Edits to a minibinder against a bacterial EndoU nuclease domain

A loop arginine stands out at this binding site, offering a positive charge close to the nonpolar isoleucines of a sheet. It belongs to the target, a bacterial EndoU nuclease domain-containing protein from Pseudomonas lundensis. The binder is a helical minibinder of 83 residues. All structures and outcomes here are computed predictions, and none has been tested by experiment.

Target sequence: MEWVDALGLAGRKTSKPRIEFGNHKEGWQHIDERHISGTHPGGAGDLFPKGTTKEQILKVCECLVKKGTRISDPNRQIQTFEKRLKVNGRKDRARGVFDSQDGNRTITVFPVRSE

Starting binder sequence: SIDDYDFDSQEDRIKAIEYIMKTLKKKRLRKKIVKLLGEGDTPEALATGDSIYHKYKNSLSEEDKEILKALLKGLEKQYKEEQ

Predicted starting complex, target first:
């Protein structure tokens, strides 16, 4: 626990998100199948531009956690962030979902195109 | 509380819809929540719920806001249990 909690003023701490391989429900496998290749067993979600790489996805996630707008209740474990940002030349409102009690492990990230 | 319902159970999903129809006063928001409850237990559905809350929170009564927060906590619980 950081000294920050005692005083509330020492610098803000942001854990860098990570992306584990995961499974069909969360992590890289989920993101790739649902939001890149569109081959997810449950059907395709909103897709990033063709050719989007894992490295680019990680950069999106870092940007969301560090500079994005939190749209979830901050008192909840699973947190949702949004930001308009560019991936492979296409600007989208990106939305990411993270487990804040597990080092901001990335659950999913996607461009919001069907709302 | 709405977060006590198992949203994978058809019976509990129907109960959650009935609860929302009885207690959440803003009609357009009720319609969005009913649609959300039909989308299943994906992390994208949870995030859609967060987006709805974020969009409407400044126009909701405190009572309606608490109902929606409890709903979203219930969806989170369901998602975590499915992992």
């Amino acid at each position: 626990m950081e000294w920050v909690d005692a005083l509330g003023l020492a610098g803000r701490k942001t854990s860098k998100p990570r992306i584990e391989f995961g499974n069909h429900k969360e992590g890289w496998q989920h993101i790739d199948e649902r939001h890149i290749s569109g081959t997810h067993p449950g059907g395709a979600g909103d897709l990033f531009p063709k050719g989007t790489t894992k490295e680019q996805i990680l950069k999106v996630c870092e940007c969301l956690v560090k500079k994005g707008t939190r749209i979830s209740d901050p008192n909840r474990q699973i947190q949702t962030f949004e930001k308009r940002l560019k991936v492979n030349g296409r600007k989208d409102r990106a939305r990411g979902v993270f487990d804040s009690q597990d080092g901001n492990r990335t659950i999913t990230v996607f461009p919001v195109r069907s709302e | 509380s709405i977060d006590d319902y198992d949203f994978d159970s058809q019976e509990d999903r129907i109960k959650a819809i009935e609860y929302i129809m009885k207690t959440l006063k803003k009609k357009r928001l009720r319609k969005k929540i009913v649609k959300l409850l039909g989308e299943g237990d994906t992390p994208e559905a949870l995030a859609t719920g967060d987006s709805i809350y974020h969009k409407y929170k400044n126009s909701l009564s405190e009572e309606d806001k608490e109902i929606l927060k409890a709903l979203l906590k219930g969806l989170e619980k369901q998602y975590k249990e499915e992992q």

The starting binder engages mainly through helices 3 and 4. Its L46, D50 and E76 gather around the arginine, target R76, while its E44 reaches target H30, R34 and H35. Each variant is compared with its parent, the best design at that point.

(1) The L46D/T48E variant of the binder is predicted to lose much of its affinity. In helix 3, L46 rests against target R76 and I78, whereas aspartate holds no steady contact. Position 48 only grazes target R95 before and after. The binder shifts, and its D50 leaves target I71 and S72. A short, charged side chain probably suits the isoleucine surface poorly, although T48E may share responsibility.

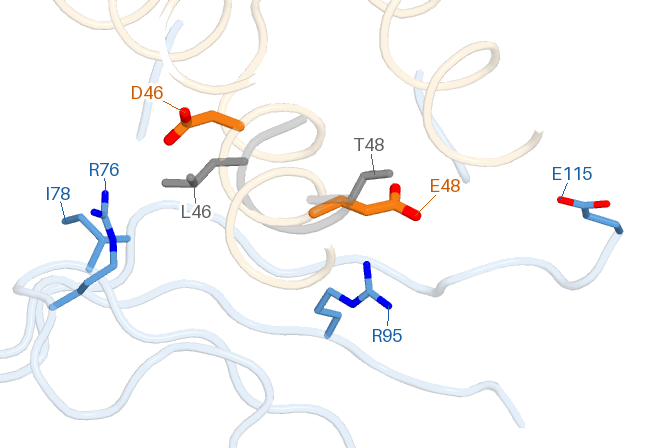
L46D and T48E near target R76, I78, R95 and E115, with old side chains in gray, new ones in orange and target residues in blue. Each close-up shows one of several predicted models, with close polar atoms joined by dashes; the text goes by what most predictions agree on, which may be fewer bonds.

(2) The E76D/E82N variant is about the same as the parent in modelled binding, and is not carried forward. In helix 4, E76 forms a salt bridge with target R76 and hydrogen bonds to the backbone of target Q77 and I78. The shorter aspartate keeps only packing against R76, which suggests that those polar bonds are dispensable here. Binder position 82 bonds to target K25 through its backbone, as asparagine still does.

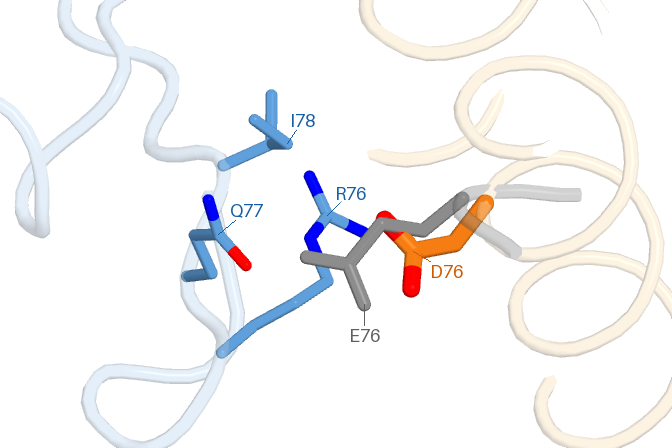
E76D beside target R76, Q77 and I78.

(3) With A47Y and K80S in place, predicted binding stays level, and the parent is retained. A47 in helix 3 lies against target R95, while tyrosine, in a shifted pose, reaches the nonpolar target residues I78, V97 and I107. In helix 4, serine gives up the contacts of K80 with target Q77 and I78, and binder L46 also loses its packing. The new aromatic contacts may offset these losses.

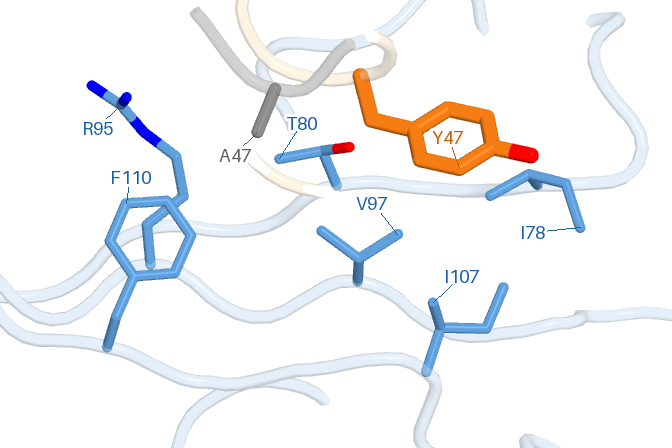
A47Y among target I78, R95, V97 and I107.

(4) Binding to the target under E39K and H54F is predicted to improve, and this variant becomes the parent. In helix 3, H54 touches target I71, and phenylalanine extends that contact to T69. Position 39 in helix 2 has no steady partner in either form. Elsewhere, binder K32 gains a hydrogen bond to the backbone of target S114, and binder Y53 meets target S72 and D73. Broader nonpolar packing is a plausible cause, but the charge reversal at position 39 cannot be excluded.

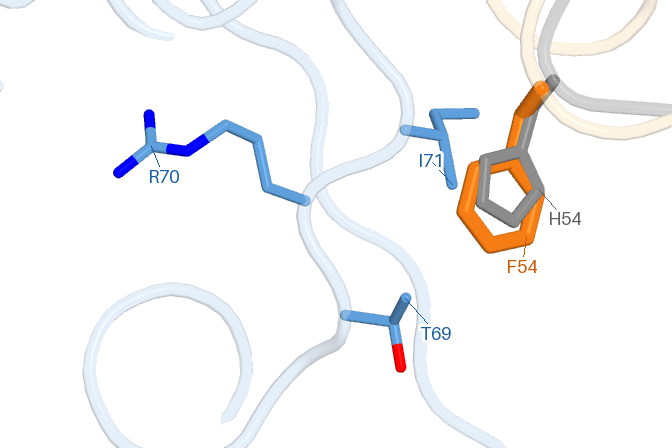
H54F beside target T69, R70 and I71.

(5) Under K32Y and L72M, computed affinity for the target goes down sharply. Tyrosine loses the hydrogen bond from K32, in helix 2, to target S114. L72 in helix 4 only brushes target R76, and methionine finds no lasting contact. The binder moves, separating its L46 from target I78 and its A47 from target R95. A rigid ring may be a poor substitute for the flexible lysine, though the edits are not separated.

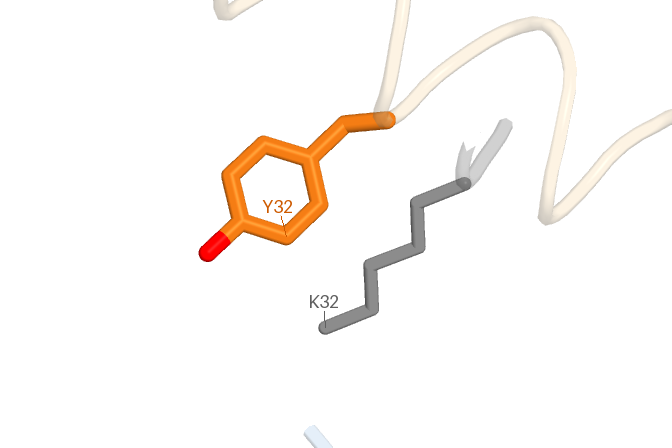
K32Y, with the parent superimposed on the variant's pose.

(6) For S51T with E82K, expected binding to the target is far lower. S51 in helix 3 sits at the edge of contact with target I71, R95 and E115, and binder E82 bonds to target K25 through its backbone. The variant cannot be placed reliably, so contacts do not explain the result. In general, threonine is poorly suited to helices, and a new lysine near target K25 could be repelled.

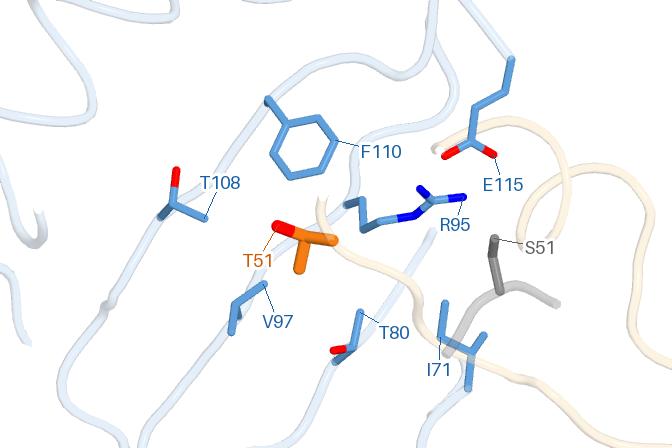
S51T, laid onto the parent's pose, near target I71, R95 and E115.

(7) The E76Y/Q83E variant of the binder loses affinity in the prediction. Tyrosine gives up the bonds of E76 to target R76, Q77 and I78 and, in an altered pose, lies against target E2 and W3. At the binder's C terminus, glutamate drops the contact of Q83 with target K25. Since aspartate is tolerated at position 76 in variant 2, the cost may come from added bulk or lost charge there, or from Q83E.

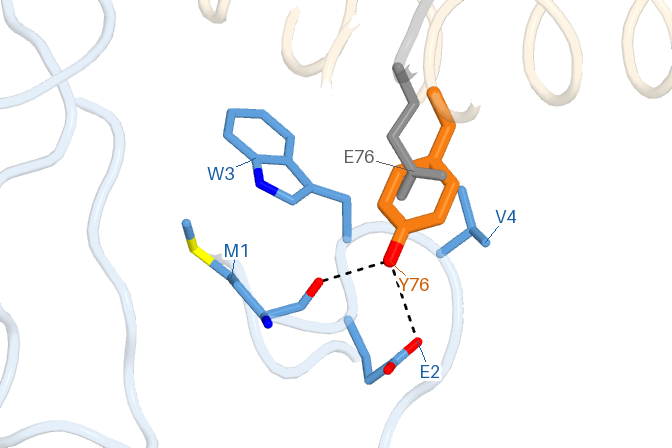
E76Y near target E2 and W3, with the parent superimposed on the variant's pose.

(8) The L46T/K80A variant is predicted to be a much weaker binder than the parent. In the parent, both L46 and K80 lean on target I78, and K80 also hydrogen bonds to target Q77. No dependable pose emerges for the variant. Shortening both side chains probably uncovers I78. Variant 3 tolerates losing the same contacts, but there a new tyrosine covers the isoleucine.

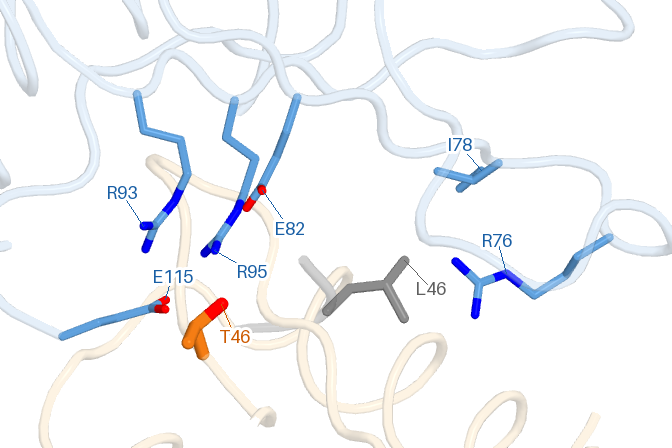
L46T, laid onto the parent's pose, with target R76, I78 and R95.

(9) With K32Y and Q83Y in place, modelled binding falls steeply. The terminal tyrosine packs against and hydrogen bonds to target N23 and K25, where glutamine merely touches K25. However, position 32 again loses target S114, and the displaced binder sheds packing on target I71, I78 and R95. The resemblance to variant 5 points to the shared K32Y, without proving it. Richer contacts at one residue evidently need not improve the whole interface.

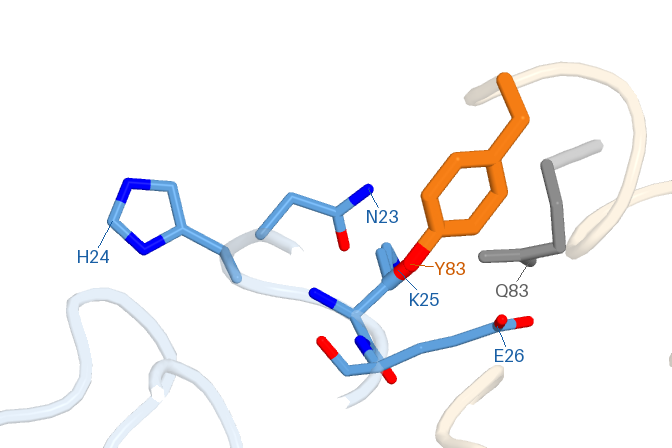
Q83Y beside target N23, H24, K25 and E26.

(10) Binding to the target under E44Q and A47K is predicted to be severely impaired. In helix 3, E44 hydrogen bonds to target H30, H35 and T108, forms a salt bridge with R34 and rests on F110. The variant's position is too uncertain to assign contacts. Glutamine removes the charge that suits this polar cluster, and lysine at position 47 would bring a positive charge beside target R95. Either could account for the loss.

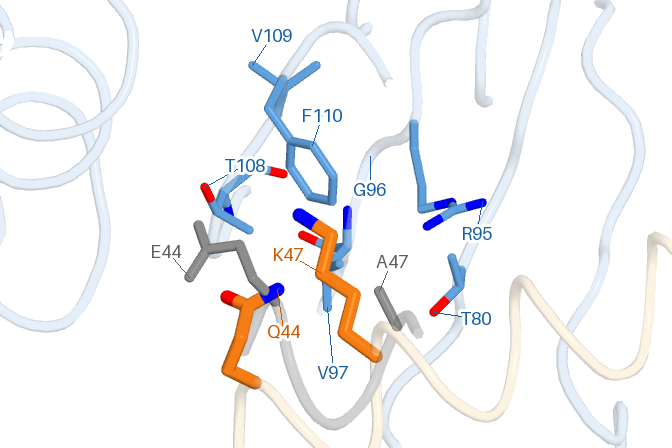
E44Q and A47K, laid onto the parent's pose, near target R95, V97, T108 and F110.

(11) Under E44I and L72F, predicted affinity goes down by a wide margin. No well-defined complex is obtained. An isoleucine side chain can make none of the bonds that E44 forms with target H30, R34, H35 and T108, whereas binder L72 has little contact to lose. Loss of the glutamate is the likelier cause, although the larger ring at position 72 may contribute.

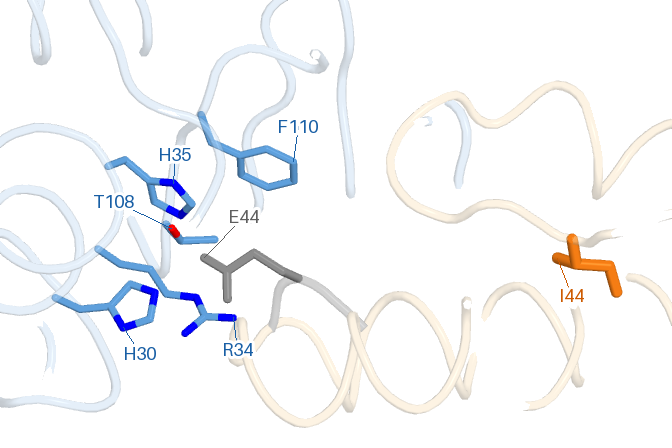
E44I, laid onto the parent's pose, among target H30, R34, H35, T108 and F110.

(12) For L29S with F54Q, computed binding is steady, and the parent is kept. Position 29 in helix 2 makes no stable contact either way. Glutamine at position 54 loses target T69 but still lies against I71 and adds a hydrogen bond to its backbone. Binder S51 gains bonds to target R95 and E115, while binder Y53 and K69 release target D73. Polar contacts appear able to compensate, so an aromatic ring may not be essential here.

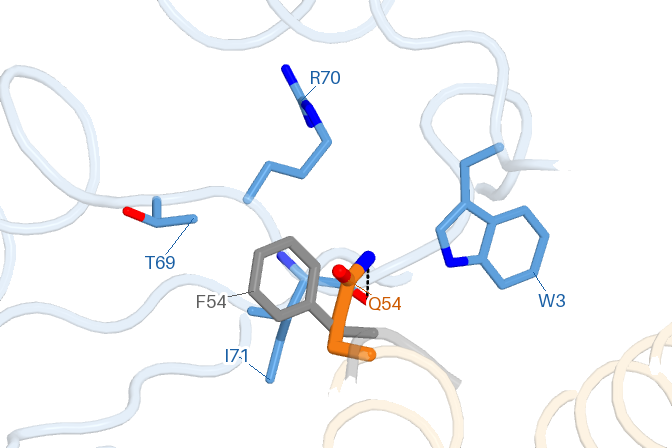
F54Q near target T69, R70 and I71.

(13) The A47P/E82L variant of the binder is expected to lose affinity heavily. The parent's A47 contacts target R95 and its E82 backbone bonds to target K25, but the variant has no trustworthy pose for comparison. Proline lacks the amide hydrogen needed within a helix and may distort the segment carrying binder E44, L46 and D50. An effect of E82L remains possible.

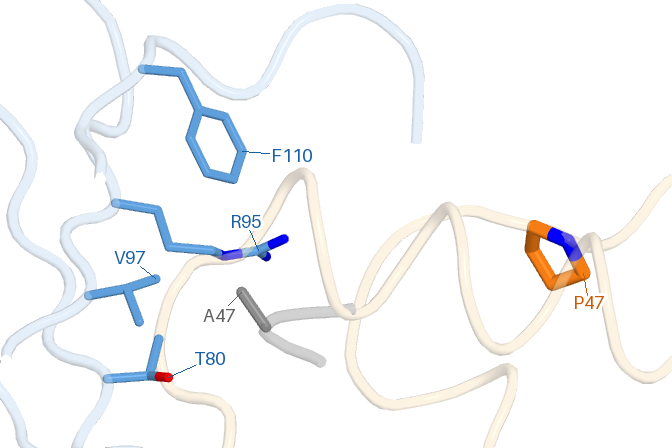
A47P, laid onto the parent's pose, near target T80, R95, V97 and F110.

(14) The P43S/S51R variant is a stronger binder than the parent in the prediction, and both edits are carried forward. Where S51 hardly reaches the target, arginine lies along target I71 and R95 and forms a salt bridge with target E82, despite the nearby positive charges of R93 and R95. Early in helix 3, serine loosens the packing that P43 makes with target H30, I107 and T108. Binder L29 and K32 now meet target E115. The arginine's reach is the more evident explanation, but P43S may also help the helix settle.

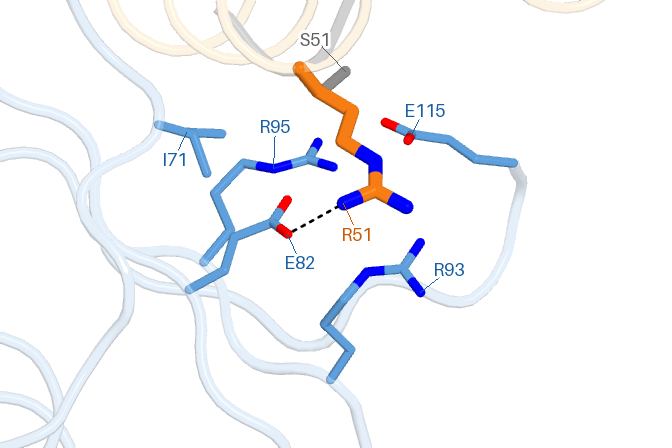
S51R among target I71, E82, R93, R95 and E115.

(15) With E44Q and E76D in place, predicted binding falls far below that of the parent. Glutamine keeps none of the hydrogen bonds from E44 to target H30, H35 and T108. The binder is repositioned, with its D76 against target E20 and F21 instead of R76. Because E76D is tolerated in variant 2, the loss probably stems from E44Q, suggesting that charge matters even when shape is nearly conserved.

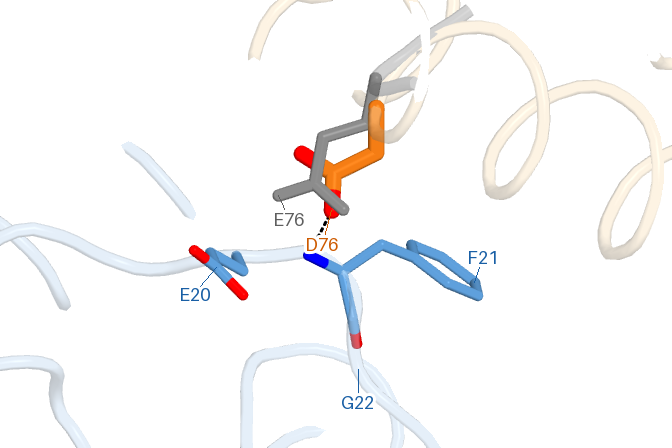
E76D near target E20, F21 and G22, with the parent superimposed on the variant's pose.

(16) Binding to the target under L29F and E76D is predicted to be preserved, and the parent stands. Phenylalanine touches target E115 much as leucine does. Aspartate again keeps its packing on target R76 while losing the salt bridge and backbone bonds. This tolerance, on the same parent as variant 15, strengthens the case that E44Q causes the loss there.

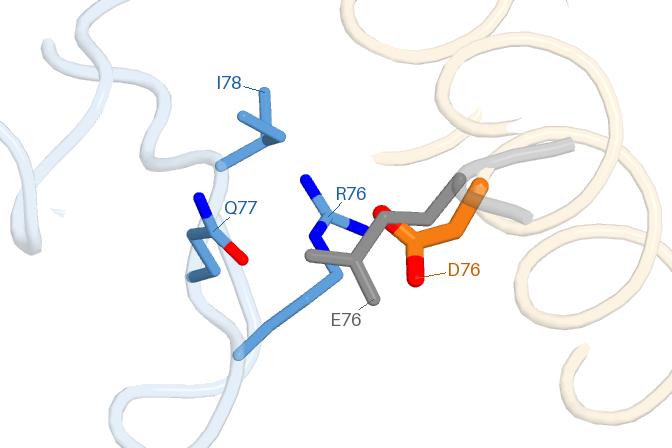
E76D with target R76, Q77 and I78.

The best design overall is variant 14, which carries E39K, P43S, S51R and H54F. It is predicted to bind far better than the starting design, and its interface is modelled with confidence.

Final binder sequence: SIDDYDFDSQEDRIKAIEYIMKTLKKKRLRKKIVKLLGKGDTSEALATGDRIYFKYKNSLSEEDKEILKALLKGLEKQYKEEQ

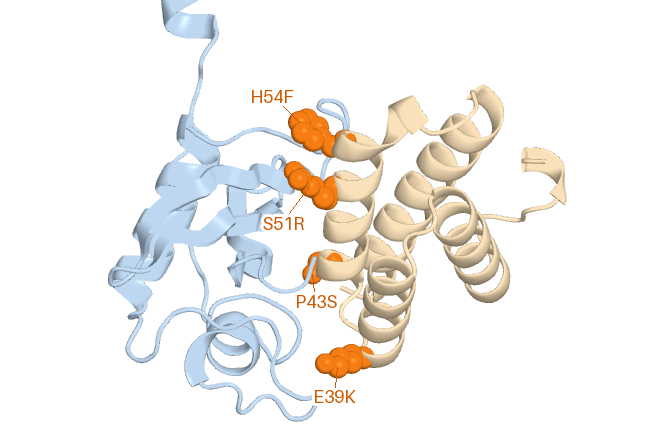
The final complex, with the target in pale blue, the binder in pale orange and side chains that differ from the start as orange spheres.

Because every variant pairs edits, preferences at single positions are inferences. The predictions most consistently favor glutamate at binder position 44, facing target H30, H35 and T108. They also favor nonpolar cover for target I78, supplied by binder L46 and Y79, and an acidic residue of either length at position 76, beside target R76. Binder D50 also pairs with that arginine, although neither D50 nor Y79 is varied. Predicted gains accompany arginine at position 51, reaching target E82, and phenylalanine at position 54, against target I71, where glutamine also appears acceptable. Position 47 accommodates alanine or, with a shift in pose, tyrosine.

The predictions favor keeping lysine rather than tyrosine at binder position 32, and avoiding neutral replacements at 44, short polar side chains at 46, lysine or proline at 47 and, less certainly, threonine at 51 and tyrosine at 76.